User: What surface does this nanobody cover on its target, an F-box domain-containing protein from Gigasporaceae?

Target: MIFQSKSRQKQRRSYFQSLAPETFLQICTYLSPIDLLSLSKVCKQFYNDLSIVESSTTIQKIWQQSRLKFMPYRILGPPKGMNERNYIRLLIEEKCLFCGKKSRTSKTYWDIGVRACLSCFKKRTTTGYQLFCSDPTACKILRFIPYTKAKNGTKTYWKFLIKSKINEYNSLFENDRFEWFCQQSKQVESIECELASRWHEDYINKLK

Starting nanobody: EVQLVESGGGLVQAGGSLRLSCVASGINIGINYLAWYRQPPGNERDWVATIVLIYINYADSVKGRFTVSRDNAKNTLYLQMNSLEPEDTATYYCWDYENDIWGQGTLVTVSS

Modelled complex:
Amino acid sequence: MIFQSKSRQKQRRSYFQSLAPETFLQICTYLSPIDLLSLSKVCKQFYNDLSIVESSTTIQKIWQQSRLKFMPYRILGPPKGMNERNYIRLLIEEKCLFCGKKSRTSKTYWDIGVRACLSCFKKRTTTGYQLFCSDPTACKILRFIPYTKAKNGTKTYWKFLIKSKINEYNSLFENDRFEWFCQQSKQVESIECELASRWHEDYINKLK
Amino acid sequence: EVQLVESGGGLVQAGGSLRLSCVASGINIGINYLAWYRQPPGNERDWVATIVLIYINYADSVKGRFTVSRDNAKNTLYLQMNSLEPEDTATYYCWDYENDIWGQGTLVTVSS
């Protein structure tokens, strides 16, 4: 009687949604990454609350601590430019980013931070020989572009990274190009170290 | 069918700001390689900025003044242009790399 005041159907969502923000966030600190993703799908309010990672240090920490607690072999944080929620989605969700389909051939390509099936990967990448045939000047900048090694050891490059790097190079005045080469060389070295660490972490997680 | 529609162009005084929009259909603006180009009167199209996934890059001439963003819910790409100069006068186009599709363009005129 005392706990019955109104329609139970009407009260169910209102009761849970009426929690103080601090109490809701406290509950979220106990949830796994899968549970957090599921909770964000329950209603628009929860989706909005949990998706504001960029504007809330508290929400970012909730996603981060959930990863560290429930995915102990995923110690590396998100790649530069990726928020914690999207990083968790990359680690857990099995769909190809480009076609939306699940595939046994899907891999995480850390050079651009996506999951892609083999078909979508091949469509959007090229080799050094193919580059020479289509844009010989692209070869000048090839050493500054991260690549993925194919099974046979062939270096494979994302076409849009090539295009973006060519645009950057062509936008420079001639006097600025030497300094640009120096900066690109430093950047590539740092990127290669990070990619090696991420591929290694993937390998360790695969053994589980 | 893939289609891109730019808007937001107009006349603005030097030092002013404008925000251009590019509404996309038939593609997912959140994953496609998209770019802003501009064509000054009587000249060829020049690259302005690129956005693909988390990667954003700008031409040196606009770096620090222009910002690319997108709203995935509206499937819309934006170009925020600040501190505009007369040299920024051009027709601005959005472009989708994968399909090689251009919008109709939107004219920006910056008066001194």
């Amino acid at each position: 009687m005392i706990f019955q005041s109104k329609s139970r159907q009407k009260q169910r969502r209102s009761y849970f949604q009426s929690l103080a923000p601090e109490t809701f966030l406290q509950i979220c600190t106990y949830l796994s990454p899968i549970d957090l993703l599921s909770l964000s799908k329950v209603c628009k309010q929860f989706y909005n609350d949990l998706s504001i990672v960029e504007s809330s240090t508290t929400i970012q920490k909730i996603w981060q601590q959930s990863r560290l607690k429930f995915m102990p072999y995923r110690i590396l944080g998100p790649p530069k430019g990726m928020n914690e929620r999207n990083y968790i989605r990359l680690l857990i969700e099995e769909k190809c980013l480009f076609c939306g389909k699940k595939s046994r051939t899907s891999k995480t390509y850390w050079d651009i931070g996506v999951r892609a099936c083999l078909s979508c990967f091949k469509k959007r990448t090229t080799t050094g020989y193919q580059l020479f045939c289509s844009d010989p000047t692209a070869c000048k900048i090839l050493r500054f572009i991260p690549y993925t090694k194919a099974k046979n050891g062939t270096k494979t490059y994302w076409k849009f990274l090539i295009k973006s790097k060519i645009n950057e190079y062509n936008s420079l005045f001639e006097n600025d190009r030497f300094e640009w080469f120096c900066q690109q060389s430093k950047q590539v070295e740092s990127i290669e170290c990070e990619l090696a660490s991420r591929w290694h972490e993937d390998y360790i997680n695969k053994l589980k | 069918e893939v289609q891109l529609v730019e808007s937001g162009g107009g006349l603005v005084q030097a030092g002013g700001s404008l925000r251009l929009s590019c509404v996309a259909s038939g593609i997912n603006i959140g994953i496609n390689y998209l770019a802003w180009y501009r064509q000054p009167p009587g000249n060829e199209r020049d690259w302005v900025a690129t956005i693909v996934l988390i990667y954003i890059n700008y031409a040196d001439s606009v770096k620090g003044r222009f910002t690319v963003s997108r709203d995935n819910a509206k499937n819309t790409l934006y170009l925020q242009m600040n501190s505009l100069e007369p040299e920024d006068t051009a027709t601005y186009y959005c472009w989708d790399y994968e399909n090689d599709i251009w919008g109709q363009g939107t004219l920006v005129t910056v008066s001194s």

Reply: It covers a helical face, including target Phe160, Lys163 and Glu168, and a hydrophobic patch formed by loop residues Leu97, Phe98 and Ile112 and strand residue Val114. Numbering runs sequentially along each chain, without an antibody scheme. All structures and effects of edits here are inferred from a computational model, not measured.

User: Call the best binder so far the parent sequence. What do N57T, Y97D and E98D do to it?

Reply: Predicted affinity is about unchanged, so the parent sequence stays. In CDR3, Asp97 gains a salt bridge to target Lys163, but the shorter Asp98 loses those to target Lys123 and Arg124. In CDR2, Thr57 gives up asparagine's hydrogen bond to target Glu168. Gains and losses may cancel.

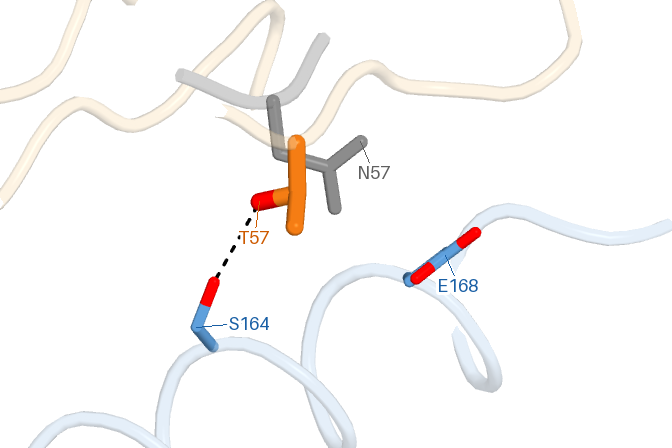
N57T beside target Ser164 and Glu168, with the old side chain gray, the new one orange and target residues blue. Each close-up shows one of several predicted models, with close polar atoms joined by dashes; a bond that most other predictions lack is treated as absent in the text.

User: What about Y33Q, N57H and A59T?

Reply: This design is far less likely to bind, by the model, and has no reliable placement. Removing the CDR1 ring that rests against target Phe160 and Lys163 may be costly, though either CDR2 edit could contribute.

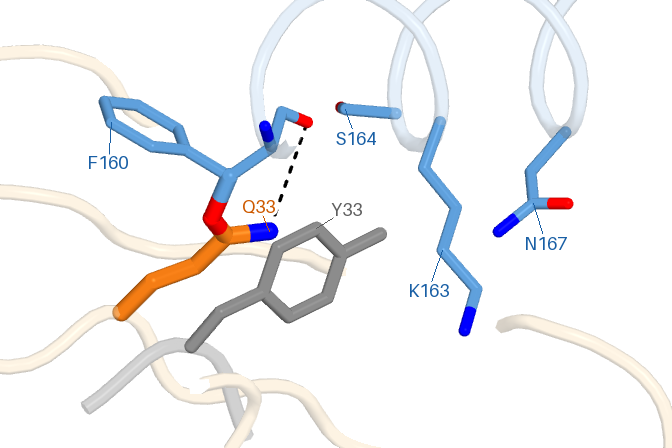
Y33Q near target Phe160, Lys163, Ser164 and Asn167.

User: And L53I with N57T?

Reply: The pair is predicted to stabilize the complex, and both enter the parent sequence. Binder residue 53 keeps target Val114 and trades Ile112 for Leu97, while the hydrogen bond from binder residue 57 moves from target Glu168 to Ser164. Binder Ile31 loses target Phe98. The beta-branched side chains may fit better, but neither earns separate credit.

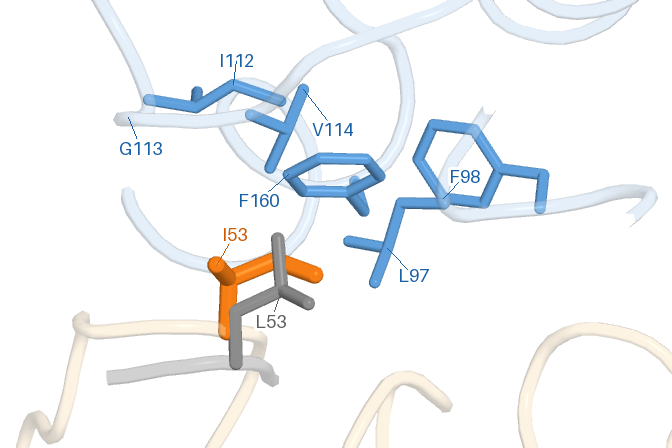
L53I among target Leu97, Phe98, Ile112 and Val114.

User: How do Y33F, Y58Q and Y97K fare?

Reply: Predicted affinity decreases sharply, and the model cannot place the binder confidently. Binder Tyr97 lies against target Lys163, so a lysine there may be repelled. The design also removes the binder's Tyr33 hydroxyl and Tyr58 ring, leaving the cause uncertain.

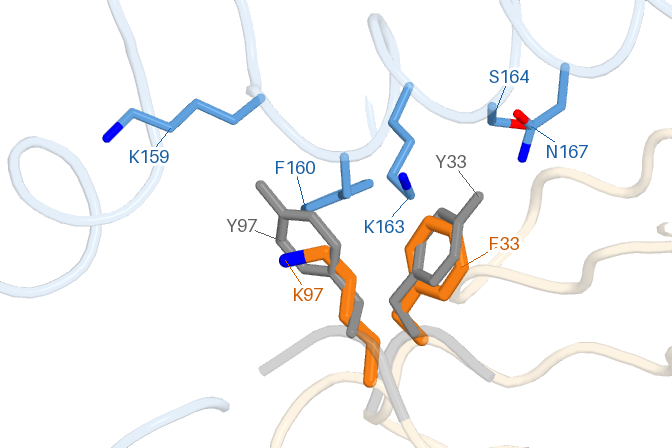
Y33F and Y97K near target Phe160, Lys163 and Asn167.

User: What does Y33F do alone?

Reply: Predicted affinity increases, and the edit is kept. Binder residue 33 loses its hydrogen bond to target Asn167 but now touches Phe98 as well as Phe160, and binder Thr50 gains target Ser164. A nonpolar ring plausibly suits these aromatic neighbors. The previous design's loss therefore probably involves Y58Q or Y97K.

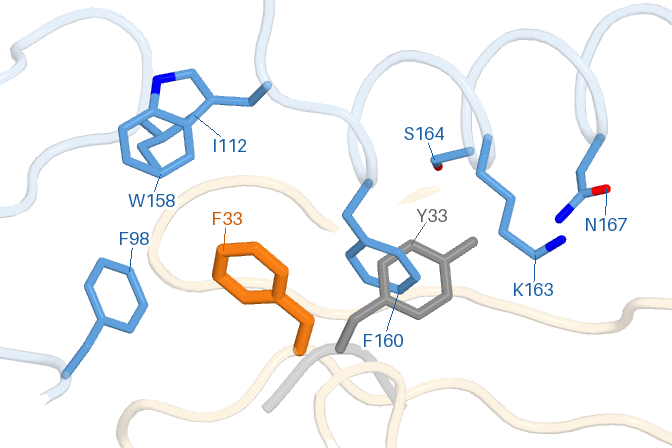
Y33F with target Phe98, Phe160 and Asn167.

User: What happens with I29V, I53L, Y97D and E98D?

Reply: They are predicted to destabilize the complex. Binder Asp97 pairs with target Lys163, but Asp98 forfeits the salt bridge to target Arg124. The binder shifts: its Leu53 adds target Phe160, while its Phe33 and Ile54 lose target Phe98 and Met82, respectively. Binder residue 29 has no lasting contact either way. The lost bridge and packing may outweigh the gains.

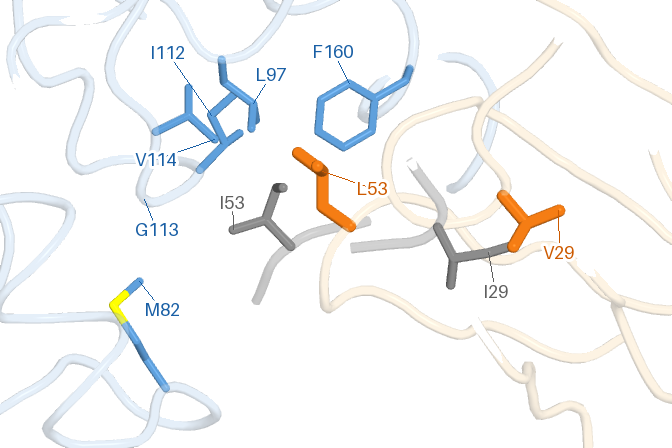
I53L and I29V with target Met82, Leu97, Val114 and Phe160.

User: And F33Y, T50R, I51L and Y55L?

Reply: By the model, binding becomes much less likely, with no dependable arrangement. Binder Thr50 sits against target Phe160 and Ser164, where a long, charged arginine may not fit. Replacing binder Tyr55 could also disturb packing with target Ile112 and Leu161.

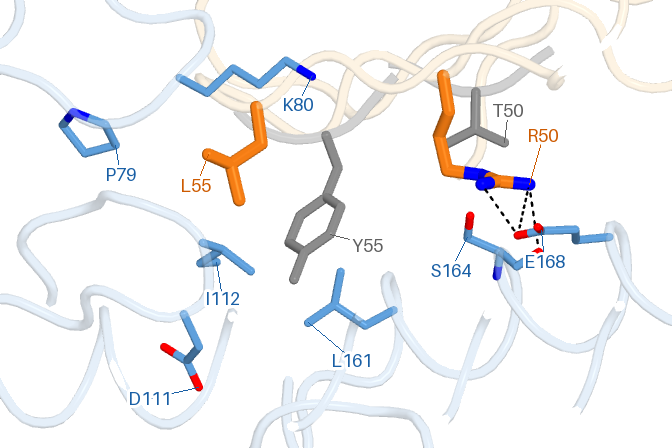
Y55L and T50R near target Ile112, Leu161, Ser164 and Glu168.

User: What about G30E, I31V and Y97E?

Reply: This design is more likely to bind, by the model, and becomes the parent sequence. In CDR1, Glu30 forms a salt bridge to target Arg89 where glycine has no stable partner, and Val31 touches target Phe98 as well as Leu97, although Phe33 loses Phe98. Binder Glu97 exchanges ring packing on target Phe160 for a salt bridge to Lys163. Matching two positive charges plausibly helps, but no edit is isolated.

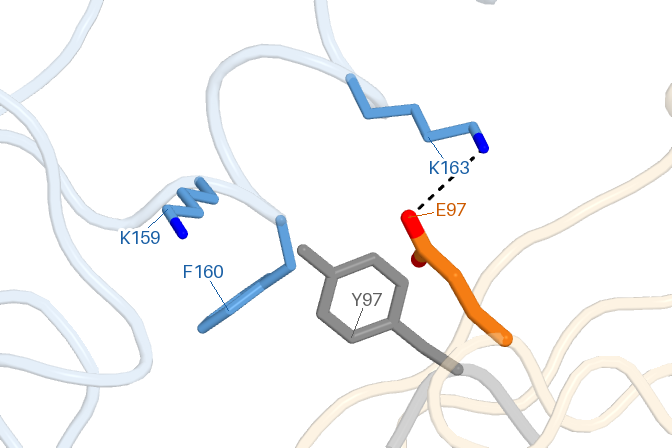
Y97E beside target Lys159, Phe160 and Lys163.

User: How do E30Q, F33Y and Y55L compare?

Reply: Predicted affinity decreases. The binder's neutral Gln30 touches target Leu97 but loses the Arg89 salt bridge. Binder Leu55 only grazes the helix where tyrosine rests on target Phe160, Leu161 and Ser164. The hydrogen bond from binder Tyr33 to target Asn167 apparently cannot compensate.

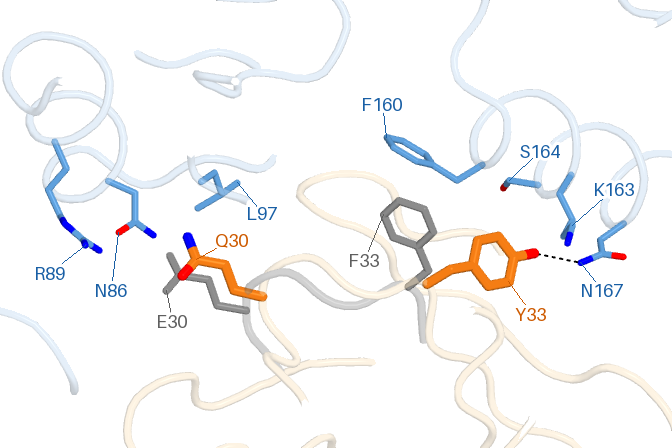
F33Y and E30Q with target Arg89, Leu97, Phe160 and Asn167.

User: What do F33I and I53D do?

Reply: They are predicted to destabilize the complex severely, leaving no trustworthy structure. Binder Ile53 nestles against target Phe98 and Val114, where aspartate would probably shed water without gaining a charged partner. Removing the binder's ring beside target Phe160 may add to the cost.

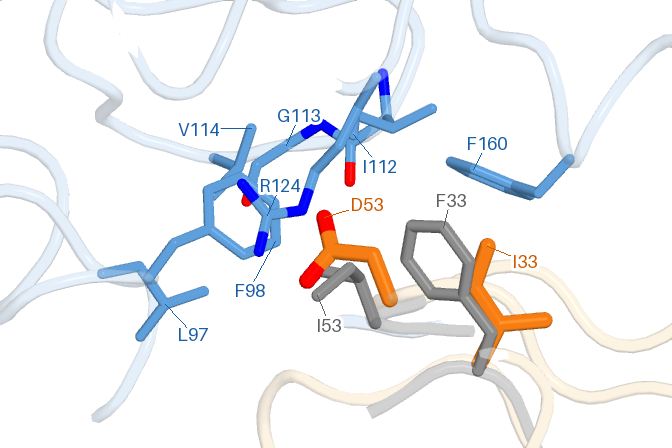
I53D and F33I laid onto the earlier design's pose, near target Phe98, Val114 and Phe160.

User: And V31I, V52Y, I53L and Y58D?

Reply: Predicted affinity decreases greatly. Binder residues 31 and 53 both lose target Phe98, while Tyr52 keeps valine's contact with target Phe160. Binder Asp58 loses a faint contact with target Glu168 and might be repelled by it. Uncovering Phe98 is another plausible cause.

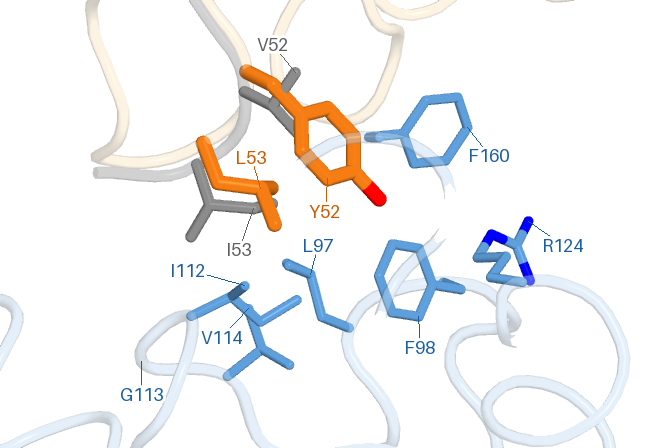
I53L and V52Y among target Phe98, Val114, Arg124 and Phe160.

User: What about T50W, I54A, T57V and A59S, all in CDR2?

Reply: The model makes binding far less likely and finds no convincing placement. Alanine would remove most of binder Ile54's packing against target Gly81, Met82 and Ile112, and tryptophan may crowd the helix near target Ser164. The four effects cannot be separated.

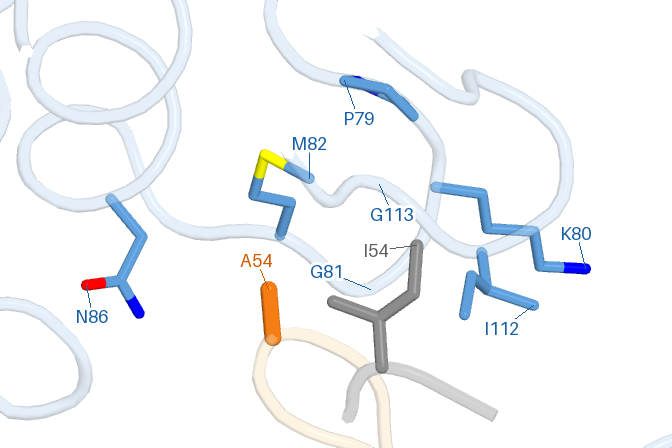
I54A beside target Pro79, Gly81, Met82 and Ile112.

User: What does F33L do?

Reply: It is predicted to destabilize the complex. Both side chains touch target Phe160, so the contacts alone do not explain the difference. A flat aromatic ring may match that surface better than leucine does.

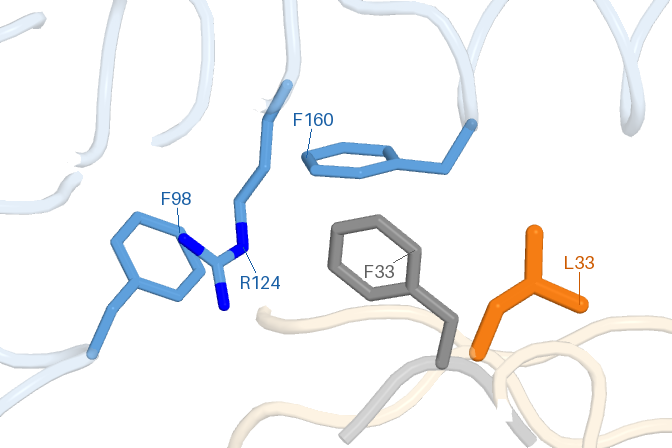
F33L with target Phe98, Arg124 and Phe160.

User: And F33Y, I53L and Y55H?

Reply: Predicted affinity holds about level, so none is carried forward. Binder Tyr33 adds target Lys163 and a hydrogen bond to Asn167, binder Leu53 adds target Ile112 and Phe160, and binder His55 swaps target Ser164 for Ile112. More contacts need not mean a better prediction.

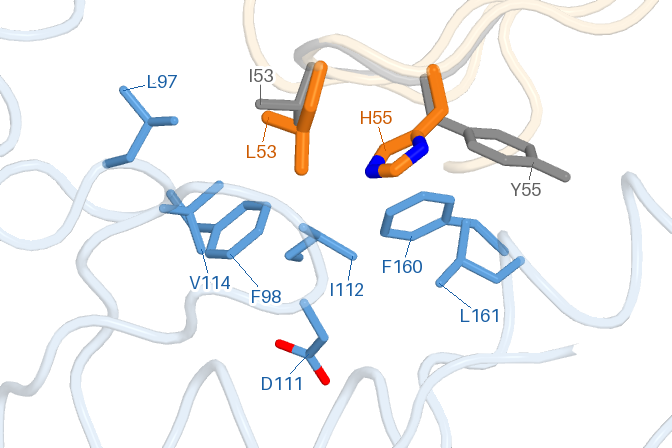
I53L and Y55H near target Phe98, Ile112, Phe160 and Leu161.

User: How do L34I, V52Y, Y55T and N99S fare?

Reply: Together they are predicted to stabilize the complex, and all join the parent sequence. The binder's larger Tyr52 stays on target Phe160, while its smaller Thr55 retains only target Leu161. Binder residues 34 and 99 make no consistent contact before or after. Elsewhere, binder Glu30 and Ile53 gain target Leu97 and binder Glu97 gains target Phe160, although Glu98 loses its bridge to target Arg124. The edits may let the loops settle more snugly.

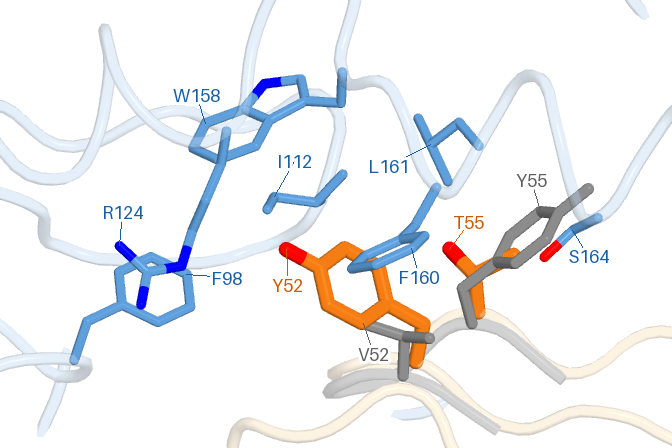
Y55T and V52Y with target Phe98, Ile112, Phe160 and Leu161.

User: What about I54E?

Reply: Predicted affinity decreases steeply, and no credible complex emerges. Binder Ile54 fits against target loop residues Pro79, Gly81, Met82 and Ile112. This single edit suggests that the largely nonpolar niche accommodates a carboxylate poorly.

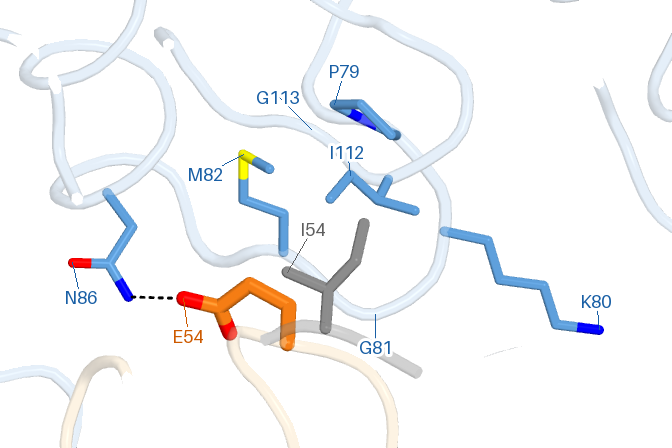
I54E among target Pro79, Gly81, Met82 and Ile112.

User: And V31I with F33Y?

Reply: The design is about as likely to bind, by the model, and the parent sequence stands. Binder Ile31 keeps target Leu97 and Phe98. Binder Tyr33 retains its packing and adds hydrogen bonds to target Ser164 and Asn167, while binder Ile53 loses Leu97. The new bonds may merely repay the cost of taking the hydroxyl out of water.

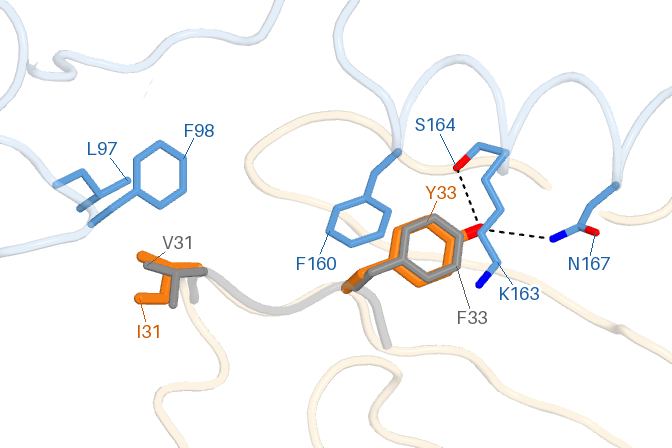
F33Y and V31I with target Leu97, Phe98, Ser164 and Asn167.

User: What happens with I54K, Y58F and E97T?

Reply: They are predicted to destabilize the complex strongly, and the binder's position becomes uncertain. Binder Lys54 would bring charge into the niche by target Pro79 and Met82, and Thr97 cannot form the salt bridge to target Lys163. Either may matter more than changing binder Tyr58, which only brushes the target.

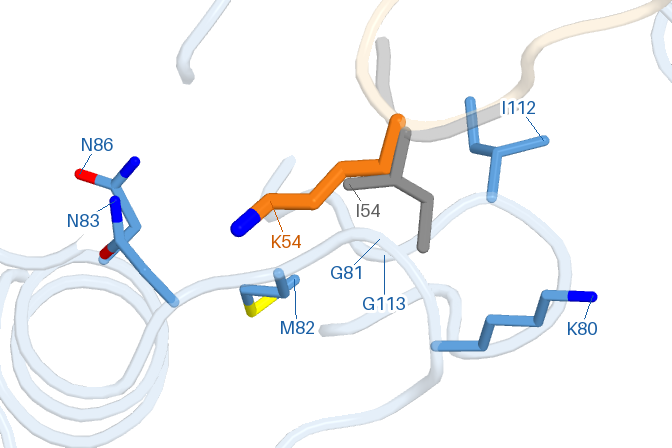
I54K laid onto the earlier design's pose, near target Lys80, Gly81, Met82 and Ile112.

User: Which design is best overall?

Reply: The one carrying G30E, I31V, Y33F, L34I, V52Y, L53I, Y55T, N57T, Y97E and N99S. By the model, it is far more likely to bind than the start, and its interface is confidently predicted.

Its sequence: EVQLVESGGGLVQAGGSLRLSCVASGINIEVNFIAWYRQPPGNERDWVATIYIITITYADSVKGRFTVSRDNAKNTLYLQMNSLEPEDTATYYCWDEESDIWGQGTLVTVSS

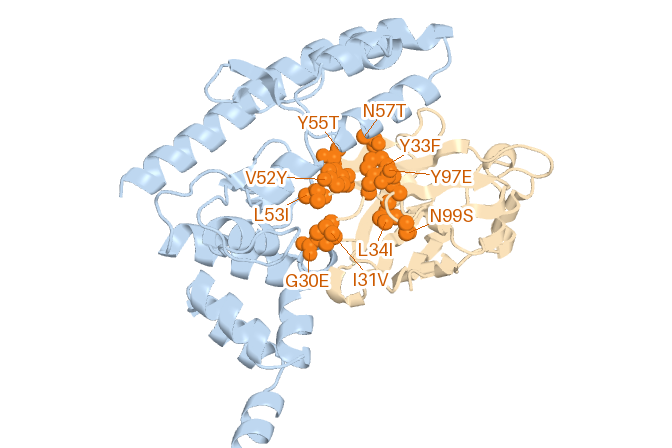
The whole final complex, with the target pale blue, the binder pale orange and side chains that differ from the start as orange spheres.

User: What does this target want from a binder?

Reply: The predictions favor a hydrophobic center. Binder Val31 and Ile53 cover target Leu97 and Phe98, and binder Ile54 fills the niche by target Pro79 and Met82. Binder Phe33 and Tyr52 meet target Phe160. At binder position 33, phenylalanine beats leucine and tyrosine in single edits, though tyrosine keeps level in some combinations.

Around that center, the favored design sets binder Glu30 and Glu97 against target Arg89 and Lys163, and small threonines at 55 and 57 against the helix. The framework contributes too: Trp47 lies on target Asn167, Glu168 and Ser171, and Lys63 pairs with target Glu168.

The clearest thing to avoid is glutamate at binder position 54. With less certainty, since the edits come in groups, the predictions also disfavor lysine or alanine there, aspartate at 53, bulky residues at 50, lysine at 97 and replacing Tyr58.